# Tuning a minibinder against a bacterial N-acetyltransferase

The target is an N-acetyltransferase from Bacillota, possibly a single domain of the full protein.

Target sequence: MNIVYEENNKRVAAYDGENLIGESKYNEFNDIWAANHTFVEPEYKGKGIAKQMLVTLVDAARQKGKKIRPICPFIKDQFEKNEGWSDVKYSGR

Starting binder, 85 residues: HEKYYPVVVRYEIDGEIYEITLRVVNTDESLEEILEDYLELIRELAESYKDTMSKEEIREELKKAAKIIEESLEEIRKKIEKANQ

Co-folded model of the target and the binder:
């Protein structure tokens, strides 16, 4: 299982060999990444892949000095539960 | 096949009205929530822009944002449709 930040595709991708089996996508609004979609193939669910992709996305945003606006429901829920990501969360407040 | 639906949004910021129009093809409940979240983000960005941009620059940025949102919603809609097949 390989989790890769793909800057040109504005996503974090999960691969099983050559097969794309999950992705977490965002849009850029200046310094804000609007994280809008998280998908994992059904047979790969329950393995923590969606969270691993989100950890990778957070790390990428930190390295680039970006803030993340959670849009998709999974990412919104994860940011509510993880106080350690408050430094990268864009809340508009 | 797809039903086009215009959504017009007005933002009032320090007495100035900013209006954008988005073309939304189809909205189920999850897409409606995503759209609402994007529109709130855009409002927050427009508020932050008022300190650094002219009114004309803000309007141009909002037009660009609206196009990004339209394309993103369409992309997400297609992925949801493929997942449901």

The target's site lies mostly on β-strands. It combines hydrophobic F29 and I71 with the amides of N27 and N36 and the charges of E23, K25, R69, K76 and R93. The binder meets this surface with helices 1 and 2.

Each round mutates the best design so far, called the parent, and is compared with it. All structures and outcomes here are computed predictions, not measurements, and real binding may differ.

## Round 1: Y11P, E70K, K82A

Does predicted binding survive Y11P, E70K and K82A intact?

Result: No, it weakens.

None of these binder positions holds a steady contact with the target, before or after. Proline may disturb strand 1 by removing a backbone hydrogen-bond donor, but its effect cannot be separated from the mutations in helix 2. The interface does shift: among other changes, binder Y38 leaves target F29, and binder Y49 loses its hydrogen bond to target N30. The starting design remains the parent.

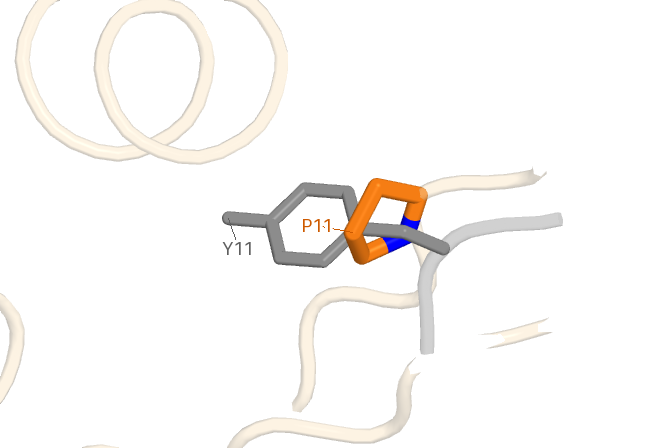
Y11P has no target residue near enough to draw; close-ups show the old side chain in gray, the new one in orange and target residues in blue. Only one of the repeated predictions is pictured each time, with dashes for its possible hydrogen bonds; the text follows the consensus of the predictions, so the two can differ.

## Round 2: I68V, E75D, I76A

Do I68V, E75D and I76A give better predicted affinity than the parent has?

Result: No, far poorer affinity.

Each mutation shortens a side chain on helix 2. V68 still rests against target N27 and F29, but D75 loses the salt bridge to target K25, and A76 no longer reaches target N36. Lost reach is a plausible cause, though no single mutation can be blamed.

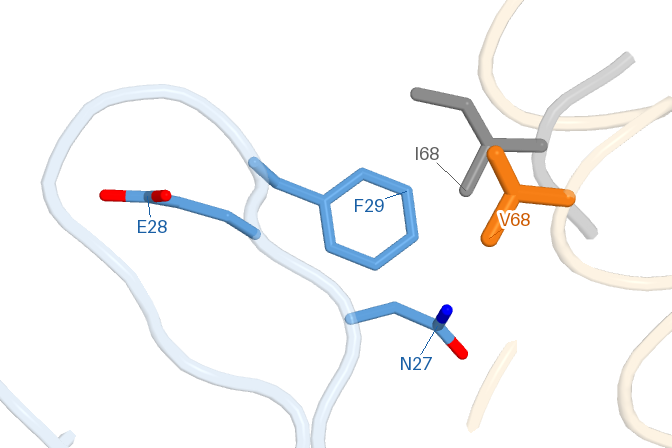
I68V beside target N27, E28 and F29.

## Round 3: D37F

Is D37F predicted to hurt binding?

Result: Yes, it hurts binding.

On helix 1, D37 lies against target I71 and forms a salt bridge with target K76. Phenylalanine touches both, and target P73 too, but cannot pair with a charge. Binder Y38 also loses its hydrogen bond to target N27 and its contact with F29. The added packing apparently fails to repay these losses.

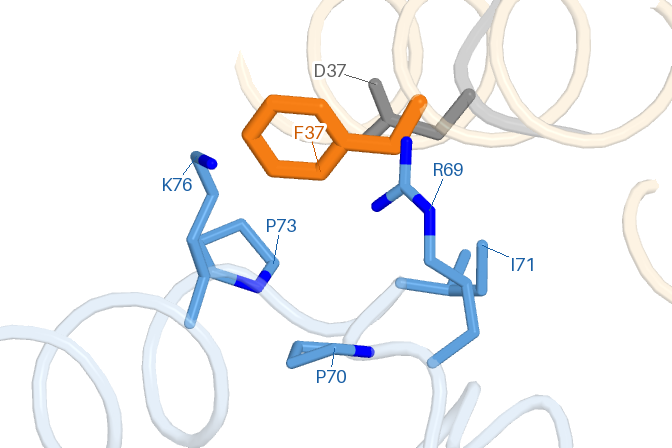
D37F with target R69, I71, P73 and K76.

## Round 4: K79Q

Is the K79Q variant expected to bind less or more avidly than the parent?

Result: Less avidly.

K79, on helix 2, pairs with target E23 while sitting near the like charge of target K25. Neutral glutamine removes both attraction and repulsion, and settles against target H37. This suggests that the salt bridge is worth more than the repulsion costs.

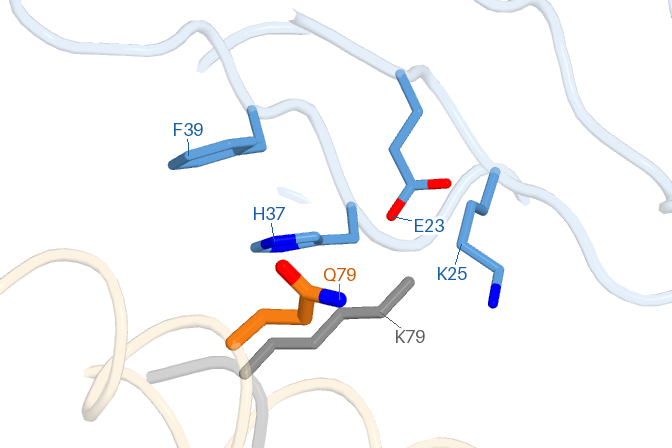
K79Q with target E23, K25, H37 and F39.

## Round 5: I42L

Suppose someone swaps in I42L. Is that an upgrade for predicted binding?

Result: No, a large downgrade.

I42 on helix 1 leans on the ring of target F29. Leucine has the same volume but branches farther from the backbone, and it does not keep that contact. Binder L41 also comes away from target Y90. Shape seems to matter here beyond hydrophobicity.

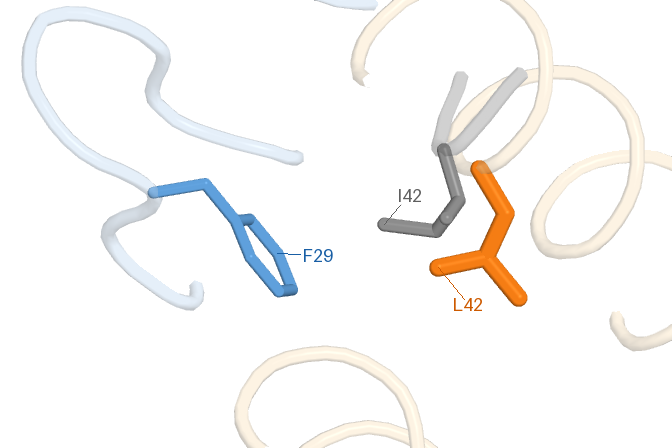
I42L beside target F29.

## Round 6: I68K

Does modelled binding come through I68K intact?

Result: No, it weakens sharply.

I68 on helix 2 covers target N27 and F29. The variant cannot be placed reliably on the target, so its contacts are unknown. A likely difficulty is burying a charged, flexible lysine where a hydrophobic side chain fits.

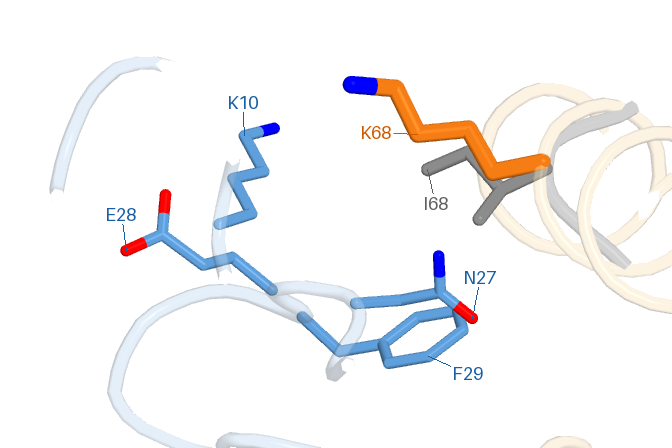
I68K, laid onto the parent's pose, near target K10, N27, E28 and F29.

## Round 7: E44N

Does E44N give the binder better predicted affinity than the parent has?

Result: No, about equal affinity.

E44 on helix 1 forms a salt bridge with target R69 and touches G92. Asparagine only grazes target Y90, G92 and R93. However, binder D37 now pairs with R69, and binder E40 meets R93, which may offset the loss. The mutation is not kept.

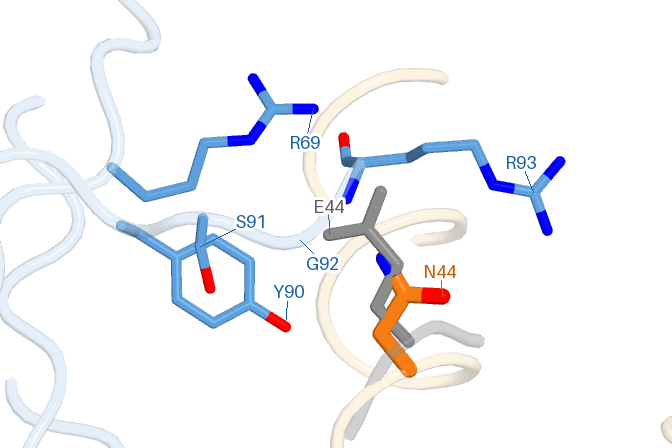
E44N with target R69, Y90, G92 and R93.

## Round 8: D37V, E40R, I42E

Are D37V, E40R and I42E expected to hurt binding?

Result: Yes, they hurt it badly.

No dependable binding arrangement emerges, so only the parent's helix 1 contacts offer clues. Valine removes the charge that pairs with target K76, arginine adds positive charge near target R69, and glutamate puts an acid beside target F29. Any of these could contribute.

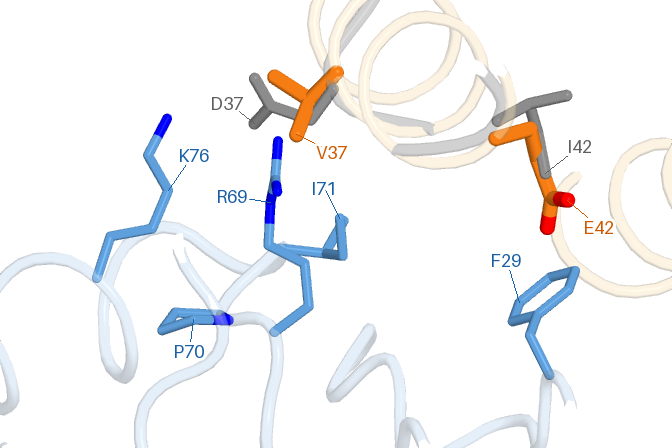
I42E and D37V, laid onto the parent's pose, with target F29, R69, I71 and K76.

## Round 9: Y38Q, E44D, Y49A

With Y38Q, E44D and Y49A, is the binder predicted to bind less or more avidly than the parent?

Result: Far less avidly.

In the parent, Y38 on helix 1 hydrogen-bonds to target N27 and N36 and nestles against F29, A34 and I71. Binder E44 pairs with target R69, and binder Y49 hydrogen-bonds to target N30. The variant's placement is too uncertain to read contacts from. Losing the Y38 ring is a plausible cause, but this round does not isolate it.

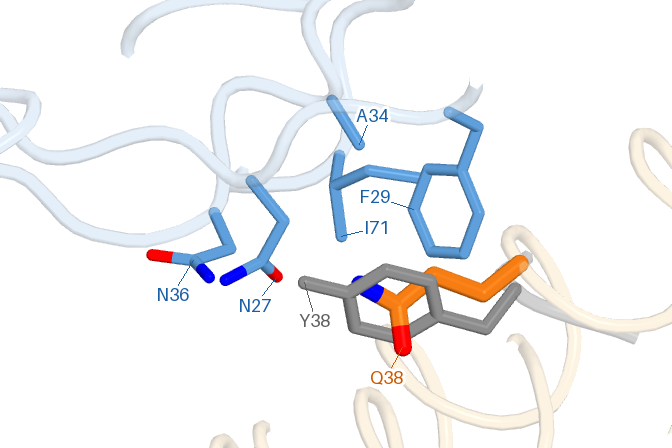
Y38Q, laid onto the parent's pose, among target N27, F29, A34, N36 and I71.

## Round 10: D37E

Suppose D37E is swapped in. Would predicted binding get an upgrade?

Result: Yes, an upgrade.

Glutamate keeps aspartate's contact with target I71 and its salt bridge to K76. It also lies along the K76 side chain and adds a salt bridge to target R69, while binder E44 gains contact with target Y90. The extra methylene probably lets the acid reach between the basic residues. The D37E variant becomes the parent.

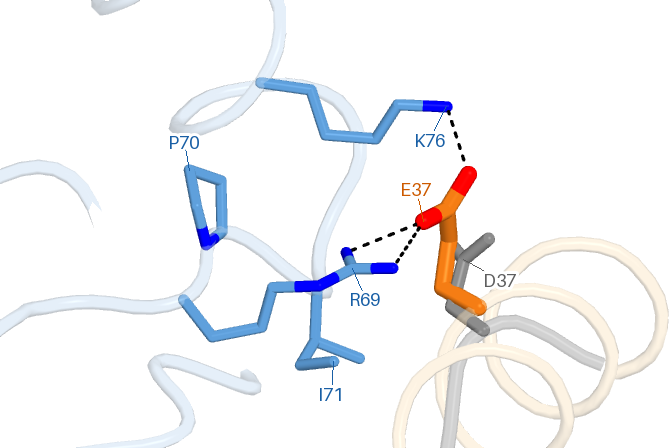
D37E with target R69, P70, I71 and K76.

## Round 11: Y38L

Does predicted binding survive Y38L intact?

Result: No, it weakens greatly.

Leucine preserves contact with target F29 and I71, but has no hydroxyl to hydrogen-bond with N27 and N36. Next door, binder E37 loses its bridge to target R69. Binder L41 and I42 gain hydrophobic contacts, yet these apparently cannot replace a ring that carries a polar group to the target's amides.

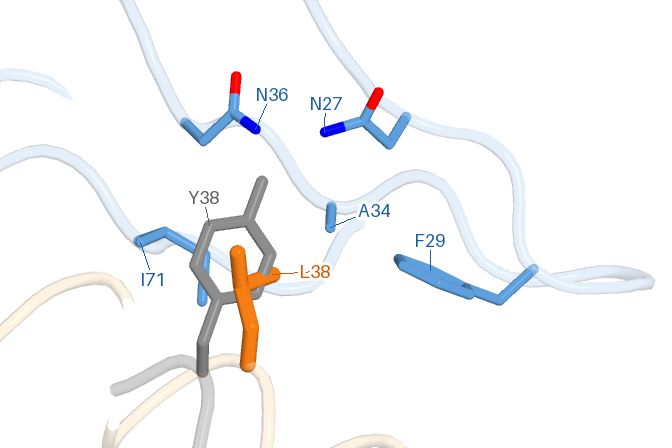
Y38L among target N27, F29, A34, N36 and I71.

## Round 12: E44D

Does E44D give better computed affinity than the parent has?

Result: No, about the same affinity.

The shorter acid still pairs with target R69, and its packing moves from target Y90 to G92. Position 44 seems tolerant of length when the charge is preserved. The parent keeps E44.

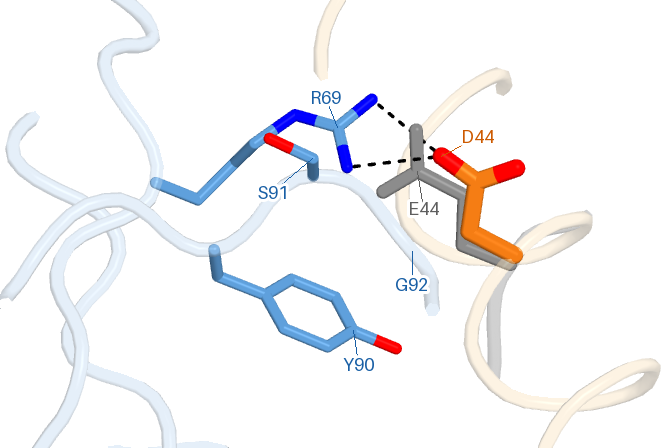
E44D with target R69, Y90, S91 and G92.

## Round 13: E44V

Does E44V hurt modelled binding?

Result: Yes, it hurts.

Valine stays against target Y90 but cannot form a salt bridge with R69, and binder E37 loses its own bridge to that arginine. In round 7, position 37 takes over the pairing. Here R69 is left without an acidic partner, which may explain the different outcome.

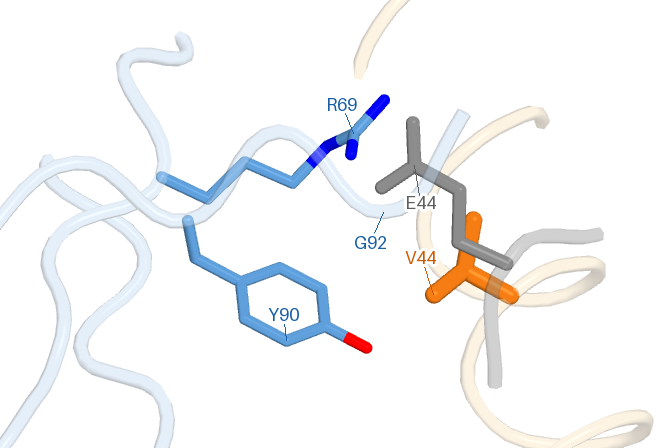
E44V with target R69, Y90 and G92.

## Round 14: T27L, S30E, D51E

Is the variant with T27L, S30E and D51E expected to bind less or more avidly than the parent?

Result: More avidly.

On helix 1, neither S30 nor D51 has a lasting target contact. E51 now forms a salt bridge with target R93, and E30 brushes target H37. Binder position 27, in a loop, stays off the interface, and binder Y49 loses its hydrogen bond to target N30. The new bridge is the most visible explanation, though D51E is not tested alone. All three mutations join D37E in the new parent.

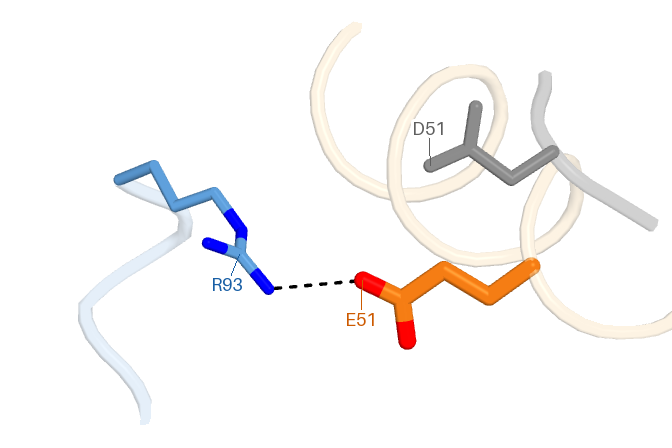
D51E beside target R93.

## Round 15: E40A, Y49K, E75M

Suppose someone introduces E40A, Y49K and E75M. Is that a predicted upgrade for binding?

Result: No, a downgrade.

Binder positions 40 and 49 only skim the target, before and after. On helix 2, methionine rests against target K25 but gives up the salt bridge that E75 makes with it. That loss may outweigh new packing by binder Y38 and L41, although the other mutations could share responsibility.

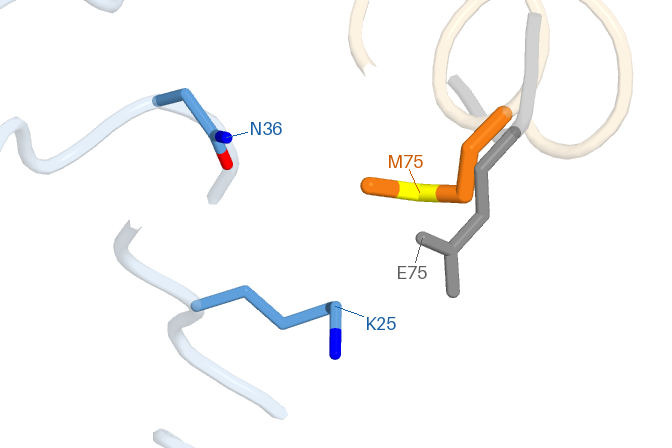
E75M with target K25 and N36.

## Round 16: E44Y, Y49F, K79M

Does computed binding survive E44Y, Y49F and K79M intact?

Result: No, it becomes much weaker.

Each new side chain finds a contact: Y44 with target I32 and Y90, F49 with target N30, and M79 with target H37. But the salt bridges from position 44 to target R69 and from 79 to target E23 disappear, as does binder Y38's hydrogen bond to target N27. Taken together, exchanging charge pairs for packing looks like a poor trade.

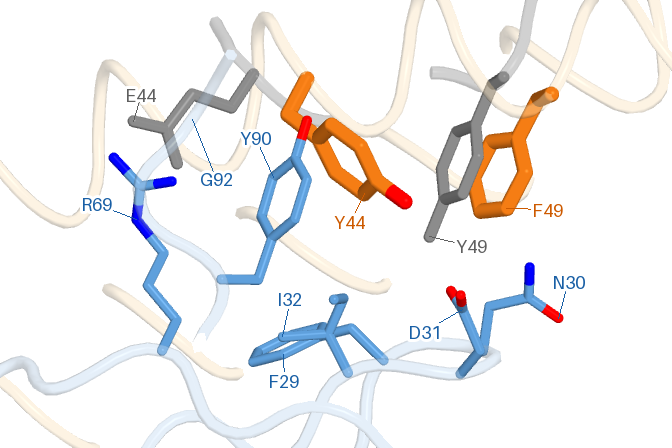
E44Y and Y49F with target F29, N30, I32, R69 and Y90.

## Round 17: E44A

Does E44A give better predicted affinity than the parent has?

Result: No, poorer affinity.

Alanine touches target Y90 and makes a backbone hydrogen bond to it. As with valine, though, target R69 loses its pairing with binder positions 44 and 37. The repeated pattern supports the inference that this arginine needs an acid nearby.

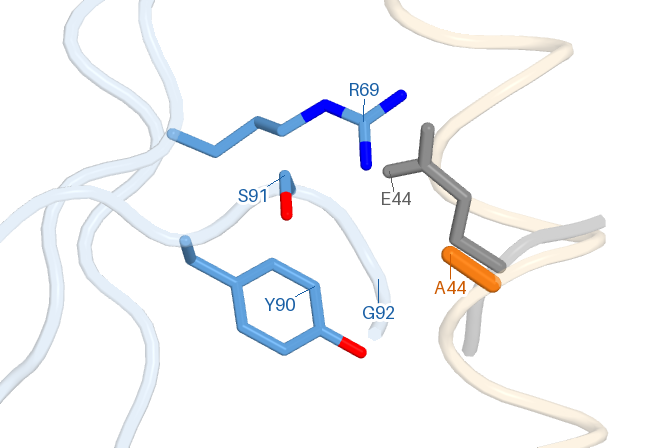
E44A with target R69, Y90, S91 and G92.

## Round 18: E37D, M53K, I76Q

Are E37D, M53K and I76Q predicted to hurt binding?

Result: Yes, severely.

D37 keeps the bridges to target R69 and K76 here, so reach to R69 may not be all that glutamate offers. The shorter acid does lose contact with target I71. Q76 merely grazes target N36, whereas I76 sits against N36 and H37. Binder Y38 loses its hydrogen bond to target N27, while binder loop position 53 stays clear of the target. Looser packing may explain the drop, but the individual effects are unresolved.

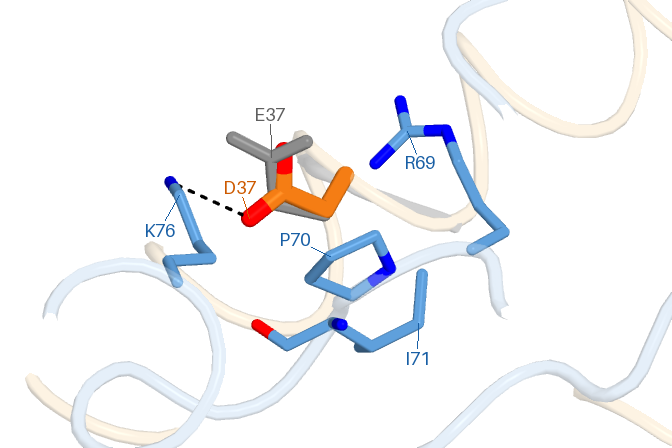
E37D with target R69, P70, I71 and K76.

## Round 19: L41Q

Is the L41Q variant predicted to bind less or more avidly than the parent?

Result: Much less avidly.

L41 on helix 1 joins binder L45, A65 and I68 around target F29. With glutamine, the prediction settles on no trustworthy complex. A polar amide probably suits this hydrophobic cluster poorly, much as lysine seems to at position 68.

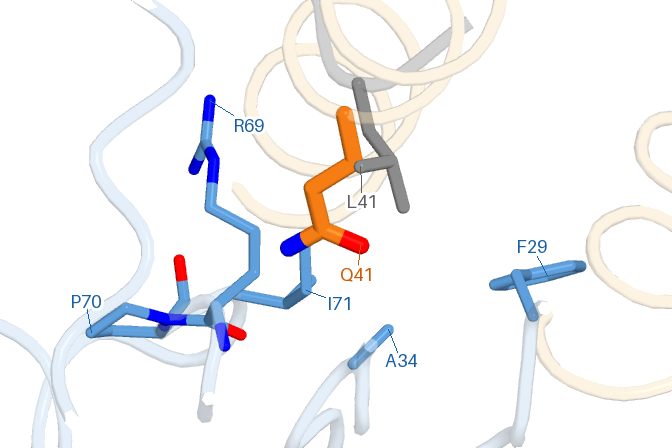
L41Q, laid onto the parent's pose, with target F29, A34, R69 and I71.

## The best design and what the target wants

The best design comes from round 14 and carries T27L, S30E, D37E and D51E. It is predicted to bind far better than the start, and its interface is modelled with confidence.

Final sequence: HEKYYPVVVRYEIDGEIYEITLRVVNLDEELEEILEEYLELIRELAESYKETMSKEEIREELKKAAKIIEESLEEIRKKIEKANQ

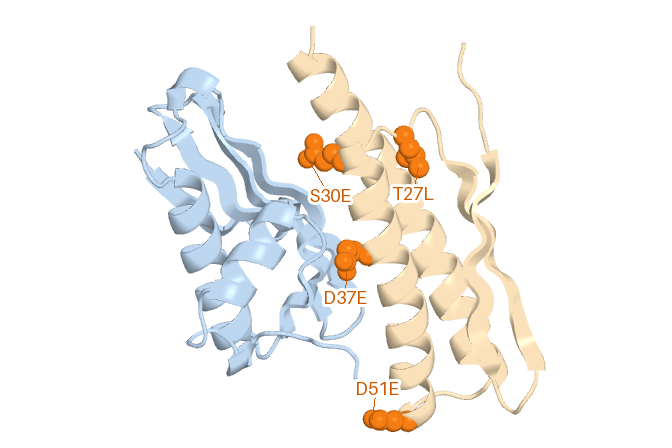
The whole final complex, with the target in pale blue, the binder in pale orange and side chains that differ from the start as orange spheres.

The predictions favor a hydrophobic cover for target F29, supplied by binder L41, L45, A65 and I68. They also prefer isoleucine to leucine at binder position 42, although I42 has no steady target contact in the final model. Tyrosine is favored at position 38, where it packs against target I71 and hydrogen-bonds to N27 and N36. Binder I34, S72 and I76 add contacts to this same patch, but are not tested individually.

Around that core, the predictions favor complementary charges. Glutamate does best of the residues tried at binder position 37, facing target R69 and K76. Either acid serves at 44, and asparagine is tolerated when position 37 takes over R69. Lysine at 79 suits target E23. Binder E51 and E75 pair with target R93 and K25, respectively, though their support comes only from combined mutations.

The predictions argue against polar or charged replacements around target F29, against losing the tyrosine at binder position 38, and against giving up salt bridges for extra hydrophobic contact.